Side-chain requirements for a nanobody against a Priestia megaterium DUF3883 protein

The site on the DUF3883 domain-containing protein of Priestia megaterium posed a problem of mixed chemistry. Leucine, isoleucine and phenylalanine side chains lay among acidic residues and histidines, so a binder had to cover nonpolar surface while accommodating charged and hydrogen-bonding groups. All structures and binding effects described here were computed, and none has been tested experimentally.

Target sequence: MGFNGEILVLNCEKQDLINHGRPDLAEQVVHTSVIEGDGAGFNTLSFTPHGEPKFIEVKTTTGGKGTPFTMTLNEVAFSEIHANHYYLYRLYNYNRIMNSGELYILEGDISRERELLATQFRVY

Starting nanobody sequence: QVQLQESGGGLVQAGGSLRLSCAASGNISEFDRVGWYRQAPGKEREFVAGILRGDPTYADSVKGRFTISRDNAKNTVYLQMNSLKPEDTAVYYCAALRISTGDYYWGQGTQVTVSS

Modelled complex:
Amino acid sequence: MGFNGEILVLNCEKQDLINHGRPDLAEQVVHTSVIEGDGAGFNTLSFTPHGEPKFIEVKTTTGGKGTPFTMTLNEVAFSEIHANHYYLYRLYNYNRIMNSGELYILEGDISRERELLATQFRVY
Amino acid sequence: QVQLQESGGGLVQAGGSLRLSCAASGNISEFDRVGWYRQAPGKEREFVAGILRGDPTYADSVKGRFTISRDNAKNTVYLQMNSLKPEDTAVYYCAALRISTGDYYWGQGTQVTVSS
């Protein structure tokens, strides 16, 4: 589900850049989680129509718009460090058969946009 | 922290050529994407040319006239600008991106002025 949602967003980003007359930027869109693994703090590199990077984290759910989602501390820290270029795309009401869903976007430092509740702890 | 320093800008007549250089203080081969942007007076900064993991791309306005290259041994990125037009007049910035960390660095810029 998450991987297919990431592919859907990646293809939409490419098409949006093409529609803005920027196929050159569409060619540069990268599925970061495939190339770099999960350690990069985001899963899709896209661009504005002027070529500024967009660091996109896609979070997919079959649930409604209000369904909570989890972020690692690394993902939250990444959004704080790169707030000027960070976008969280929440893909909700995801339909696995049609590969479709609805989207809202959070921009910038996620700790300032939403309440965070700690749910997991690593014991050493 | 990586520093980028552009050079090679100047005044040139239309139809002429310039070669811009961008020297990096760190190892340029560690960046996944390196490239050039430009900003004309009163306009937003825009992508000109870049190399993403070895693949060069160009904005339509410069394709066929500009060539980007990278010399890892010299830790330098180049932009060869041929057939220059007055609309190419801008401050040119070098930029580098390391995808794994999101680190994104800019140079100070170098002025290119193309006269008629």

Numbering runs sequentially along each chain and follows no antibody scheme. Mutations always refer to the nanobody, which met the target through its three binding loops (CDR1, CDR2 and CDR3) and its framework. A script chose the mutations, and each variant was built on the best design so far and compared with it.

Per the model, binding after Asp103Arg/Tyr104Phe in CDR3 stayed about level, and the starting design was kept. Position 103 only grazed target His82 with either charge. Phe104, lacking the tyrosine hydroxyl, kept contact with target Pro53 but lost His85. Gains and losses elsewhere, including a new contact between nanobody Trp106 and target Glu52, may have offset each other.

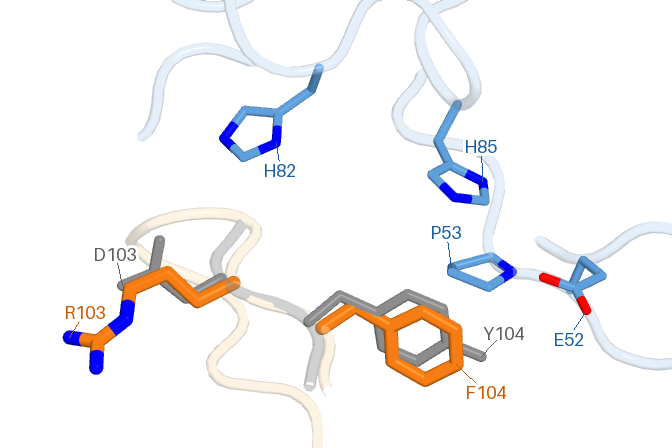
Asp103Arg/Tyr104Phe near target Glu52, Pro53, His82 and His85, with old side chains gray, new ones orange and target residues blue. Only one of the repeated predictions is pictured each time, with dashes for its possible hydrogen bonds; the discussion ignores those that don't recur across predictions.

There was reason to expect that Thr57Tyr/Leu97Trp made binding much weaker. Thr57 in CDR2 had rested against target Glu27 and Gln28, hydrogen-bonding to the latter, while Leu97 in CDR3 had covered target Leu45 and Phe55. The variant could not be placed reliably on the target. Either large ring might have crowded a closely fitted position.

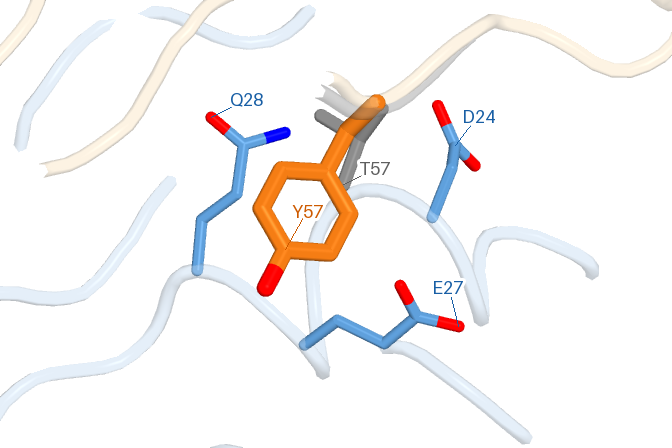
Thr57Tyr laid onto the earlier design's pose, near target Asp24, Glu27 and Gln28.

Of the starting design and the Asp32Val/Arg53Tyr variant, the better predicted binder was the variant, which was carried forward. Asp32 in CDR1 had held a negative charge near target Glu36, whereas Val32 made no consistent contact. In CDR2, the salt bridge from Arg53 to Glu36 gave way to a hydrogen bond from Tyr53, which also lay against target Ile35. The backbone of nanobody Phe47 gained a hydrogen bond to target Arg22. Relief of repulsion and added nonpolar contact were both plausible contributors.

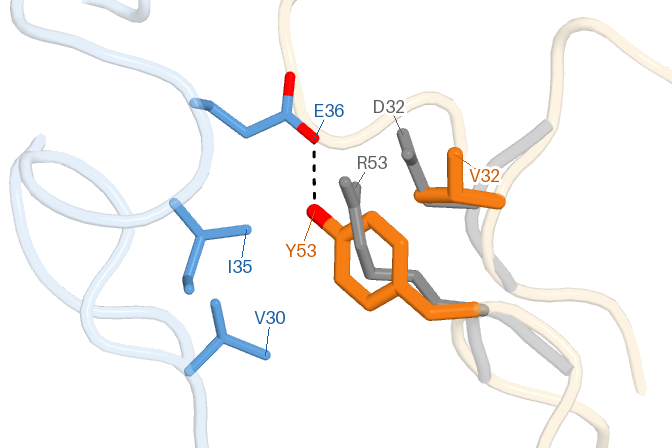
Asp32Val/Arg53Tyr beside target Val30, Ile35 and Glu36.

Modeled binding after Thr57Phe/Ile99Tyr/Asp103Glu fell far below that of the best design so far. No dependable complex emerged. Phenylalanine could not supply the side-chain hydrogen bond that Thr57 made to target Gln28, and tyrosine was much bulkier than CDR3 Ile99, which had contacted target Leu45. The conservative change at peripheral position 103 seemed a less likely cause.

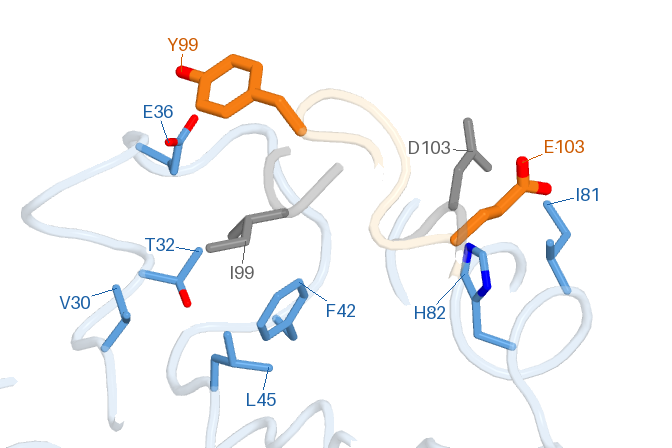
Ile99Tyr/Asp103Glu laid onto the earlier design's pose, near target Thr32, Glu36, Leu45 and His82.

Ala59Val/Ile99Trp was expected to weaken binding greatly. Ala59 in CDR2 had only brushed target Arg22 and Asp24, and the variant's placement was too uncertain to assign new contacts. An indole in place of Ile99 may have been too large for the space beside target Leu45.

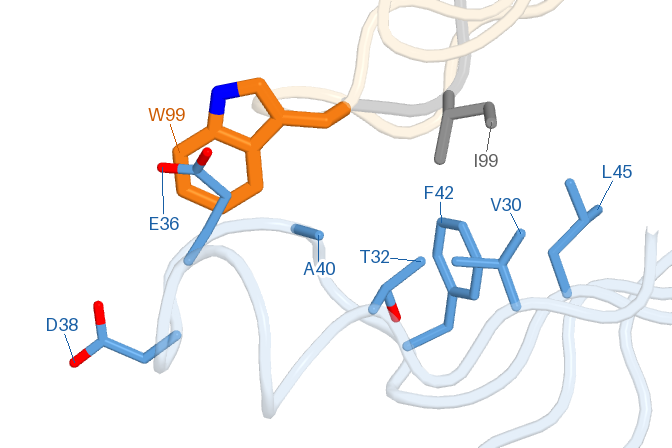
Ile99Trp among target Val30, Thr32, Glu36, Phe42 and Leu45.

Between the best design so far and the Ile99Leu/Tyr104Leu variant, the prediction favored the variant, and both CDR3 mutations were retained. Where Ile99 had reached only target Leu45, Leu99 also met Thr32, Glu36 and Phe42. Leucine branches farther from the backbone than isoleucine, which may have suited this surface. Leu104 preserved the contact with target Pro53 without an aromatic ring, and nanobody framework Arg45 gained a salt bridge to target Glu52. The separate contributions were not resolved.

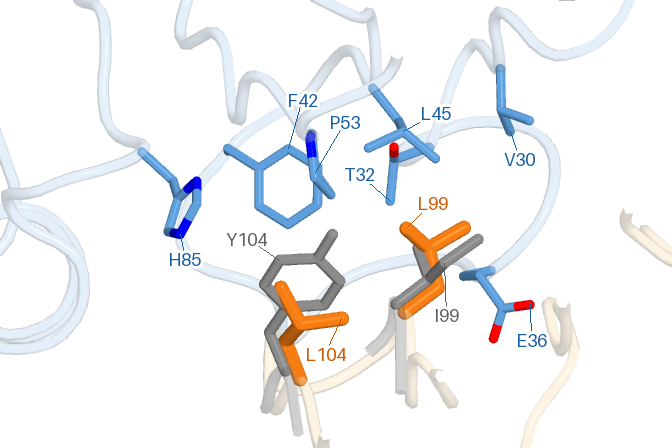
Ile99Leu/Tyr104Leu with target Thr32, Glu36, Phe42, Leu45, Pro53 and His85.

Per the model, Ala59Leu/Gly102Leu/Asp103Pro moved binding sharply downward. All three original residues had made only marginal contact, with CDR3 Gly102 lying near target Phe55, Phe78 and His82, yet the variant found no convincing position. Replacing a flexible glycine and placing a rigid proline next to it could have reshaped the loop.

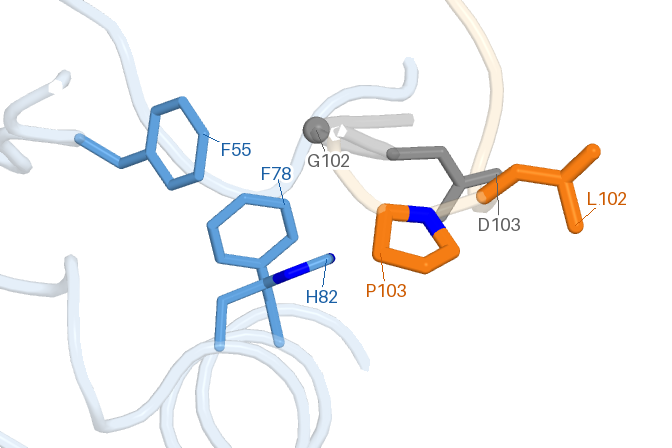
Gly102Leu/Asp103Pro laid onto the earlier design's pose, near target Phe55, Phe78 and His82.

There was reason to expect far weaker binding from Ala59Gly/Leu97Asn. Its binding arrangement remained undetermined. Asparagine is close to leucine in size, but its polar amide was probably a poor partner for target Leu45 and Phe55. Removing the methyl group at position 59 might also have loosened the backbone.

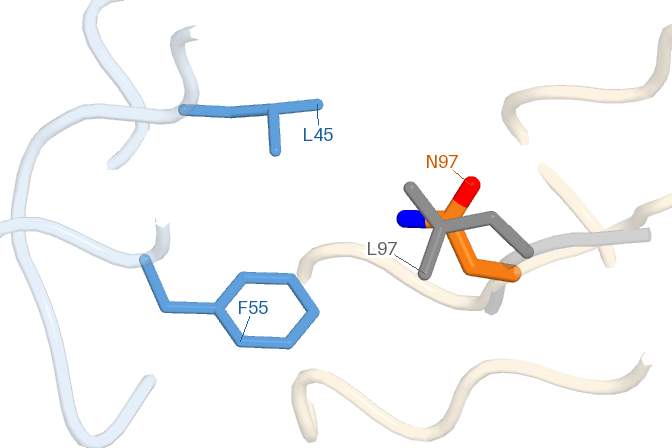
Leu97Asn beside target Leu45 and Phe55.

Of the best design so far and the Ala59Gly/Gly102Ser variant, the former was by far the better predicted binder. Again no reliable complex was obtained, and the faint original contacts did not explain the loss. Position 102 may have needed a backbone shape available to glycine, although Ala59Gly could equally have been responsible.

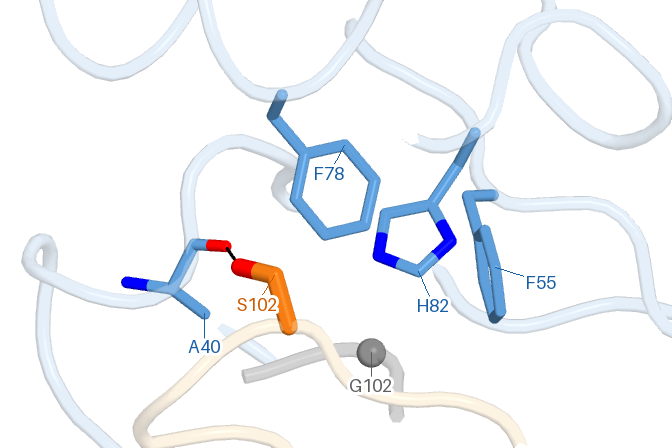
Gly102Ser near target Ala40, Phe55, Phe78 and His82.

Computed binding dropped steeply after Leu52Thr/Ala59Lys/Ser100Asn. Leu52 in CDR2 had lain against target Gln28 and Val30, while Ser100 in CDR3 had skimmed target Glu36, Gly39 and Ala40. The variant lacked a credible placement. Shorter, more polar threonine may have covered the surface less well, and lysine introduced a long, charged side chain near target Arg22 and Asp24.

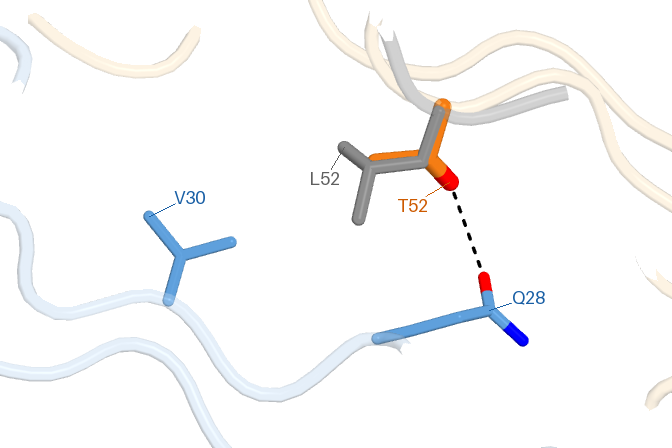
Leu52Thr next to target Gln28 and Val30.

Thr57Ser/Leu97Val/Ser100His was predicted to make binding weaker. Ser57 hydrogen-bonded to target Glu27 instead of Gln28 and lay against both. His100 met target Glu36 and formed a backbone hydrogen bond with Ala40. However, the shorter Val97 no longer held target Leu45 and Phe55, and nanobody Thr101 lost its backbone hydrogen bond to target His82. These CDR3 losses apparently outweighed the gains.

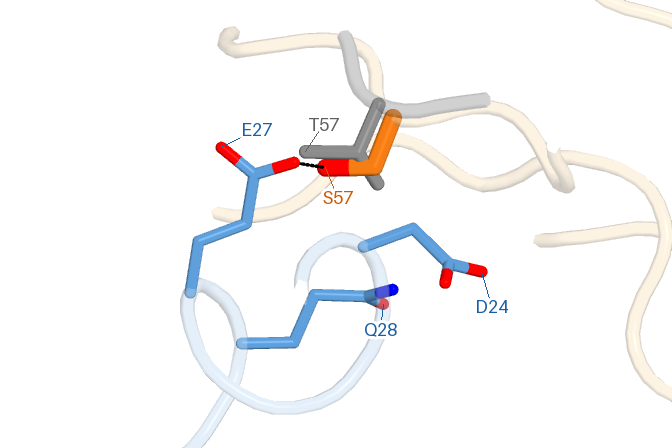
Thr57Ser beside target Asp24, Glu27 and Gln28.

Compared with the Ala59Val/Leu99Asn variant, the best design so far remained the better modeled binder. Val59 gained contact with target Asp24. Asn99 hydrogen-bonded to target Thr32 and still touched Leu45, but gave up Glu36 and Phe42, suggesting that a polar bond did not repay the lost nonpolar coverage. Because Val59 was compatible with a defined complex here, tryptophan became the likelier cause of the earlier Ala59Val/Ile99Trp result.

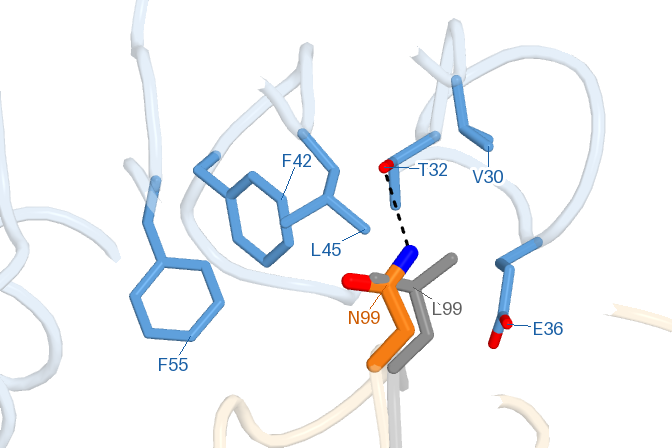
Leu99Asn among target Thr32, Glu36, Phe42, Leu45 and Phe55.

Per the model, binding after Arg33Glu/Leu52Met/Gly102Tyr declined greatly. Arg33 in CDR1 had hydrogen-bonded to target Gln28 and lain against target Phe47. Glutamate shortened this side chain and reversed its charge near an acidic surface, while the other mutations changed the group covering target Val30 and put a ring at position 102. With no trustworthy complex, these effects could not be separated.

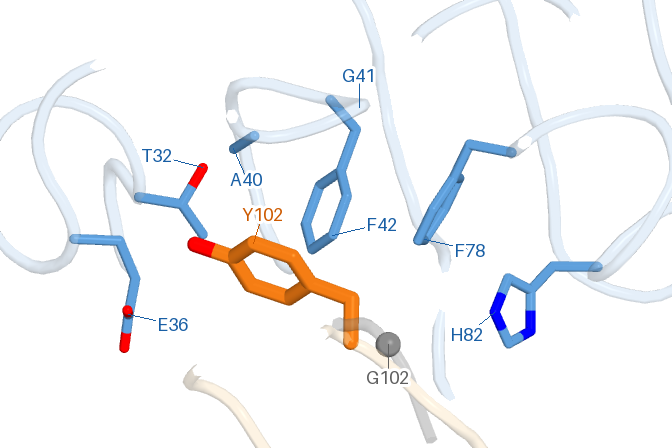
Gly102Tyr near target Glu36, Ala40, Phe42, Phe78 and His82.

There was reason to expect that Gly102Asn/Asp103Arg left binding much weaker. The variant did not settle into a clear position on the target. Arg103 had been tolerated alongside Phe104 in the starting design, so the likelier cause was the loss of the glycine near target Phe55, Phe78 and His82.

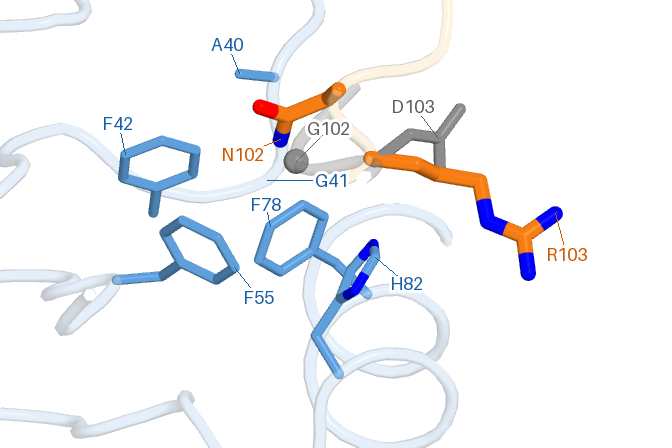
Gly102Asn/Asp103Arg laid onto the earlier design's pose, near target Phe42, Phe55, Phe78 and His82.

Of the best design so far and the Val32Asp/Tyr53Leu/Thr57Ser variant, the better predicted binder was the variant, which replaced it. Leu53 kept the contact with target Ile35 but could not hydrogen-bond to Glu36. Ser57 again bonded to target Glu27 and lay against Glu27 and Gln28. The restored Asp32 brought back the like charge near Glu36, and nanobody Leu52 and Leu99 lost some of their packing, so the contacts explained the gain only in part. The result suggested that neither a neutral residue at position 32 nor a polar bond from position 53 was essential.

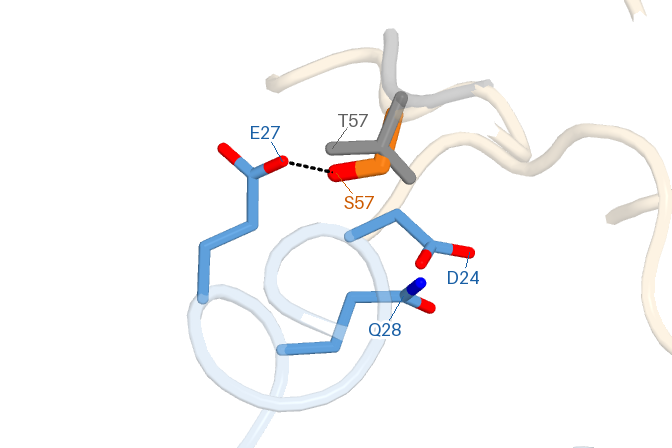
Thr57Ser with target Asp24, Glu27 and Gln28.

Modeled binding after Asp32Glu/Arg33His in CDR1 moved far downward. Glu32 remained a negative charge close to target Glu36. His33 preserved the hydrogen bond to target Gln28 but lost the contact with target Phe47. The length and positive charge of arginine may therefore have mattered beyond its hydrogen bond, although the longer acid at position 32 could also have contributed.

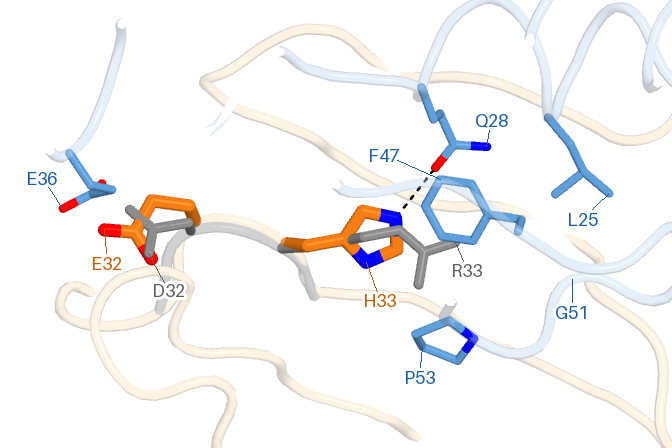
Asp32Glu/Arg33His near target Leu25, Gln28, Glu36 and Phe47.

Glu30Asp/Leu52Asn was expected to make binding far weaker. The variant had no well-defined binding mode. Glu30 in CDR1 had made no persistent contact, whereas Leu52 had rested against target Gln28, so the replacement of that nonpolar side chain with an amide was the more plausible explanation.

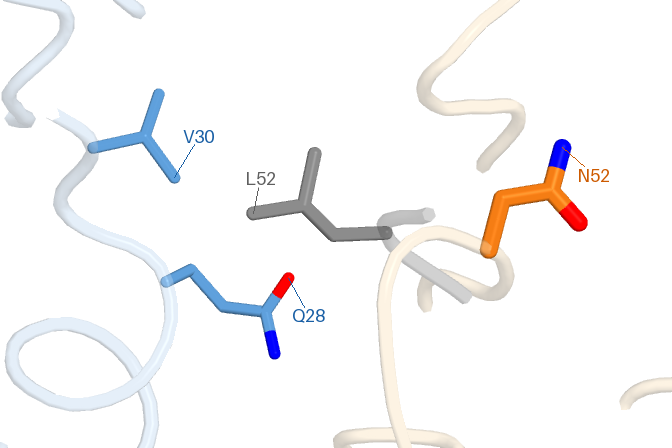
Leu52Asn beside target Gln28 and Val30.

Between the best design so far and the Ser100His/Thr101Trp/Gly102Trp variant, the prediction strongly favored the former. This was despite new CDR3 contacts: His100 hydrogen-bonded to target Glu36, and Trp102 spread over target Ala40, Asn43, Phe55 and Phe78. Trp101 only grazed Phe78, and the backbone hydrogen bond from position 101 to target His82 disappeared. The added bulk may have forced the loop into a less favorable shape.

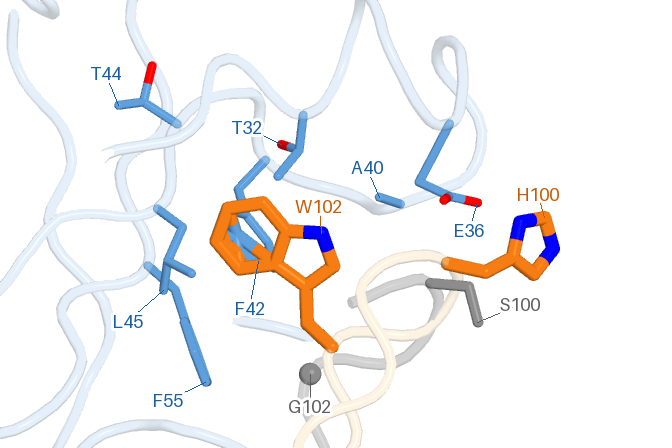
Ser100His/Gly102Trp among target Glu36, Ala40, Phe42, Leu45 and Phe55.

Per the model, Leu97Trp/Thr101Ser lowered binding greatly, and no reliable complex was found. Serine could in principle have kept the backbone hydrogen bond to target His82. Tryptophan at position 97, as before, may have been too large to replace leucine against target Leu45 and Phe55.

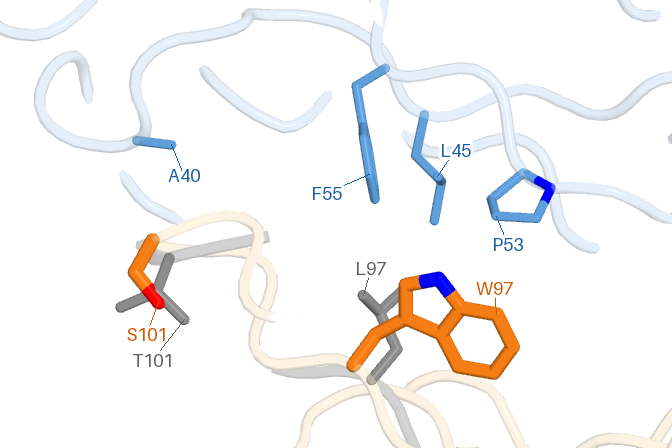
Leu97Trp/Thr101Ser near target Ala40, Leu45, Pro53 and Phe55.

The best design overall came from the Val32Asp/Tyr53Leu/Thr57Ser variant and differed from the start by Arg53Leu/Thr57Ser/Ile99Leu/Tyr104Leu. It was predicted to bind far better than the starting nanobody, and its interface was modeled with confidence.

Final nanobody sequence: QVQLQESGGGLVQAGGSLRLSCAASGNISEFDRVGWYRQAPGKEREFVAGILLGDPSYADSVKGRFTISRDNAKNTVYLQMNSLKPEDTAVYYCAALRLSTGDLYWGQGTQVTVSS

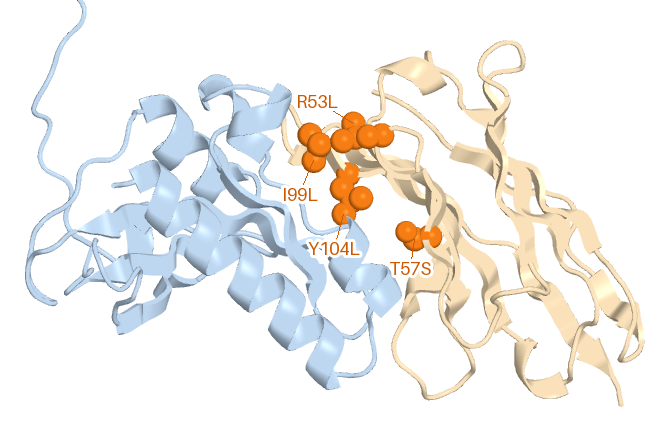
The whole final complex, with the target pale blue, the nanobody pale orange and side chains that differ from the start shown as orange spheres.

Overall, the predictions favored medium-sized aliphatic side chains on the target's nonpolar patches: nanobody Leu97 against target Leu45 and Phe55, Leu99 against Leu45 and Glu36, Leu104 against Pro53 and His85, and Leu53 against Ile35. Around target Glu27 and Gln28, they favored a small hydroxyl residue at nanobody position 57, leucine at 52 and arginine at 33, which also reached target Phe47. The framework supplied the rest of the interface, with nanobody Tyr37 on target Gly51, Glu44 on His50, Arg45 paired with Glu52, and nanobody Phe47 on Leu25, Gln28 and His50. These framework residues were never varied.

The predictions also favored keeping nanobody Ala59, Gly102 and the backbone hydrogen bond from Thr101 to target His82. They disfavored variants with aromatic rings at positions 57, 97 or 99, polar residues at 52, 97 or 99, a shorter side chain at 97, or any tested replacement of Gly102. Because every variant combined mutations, these preferences remained inferences. Taken together, they suggested that fit and loop shape counted for more at this site than added contact or the removal of every like-charge pair.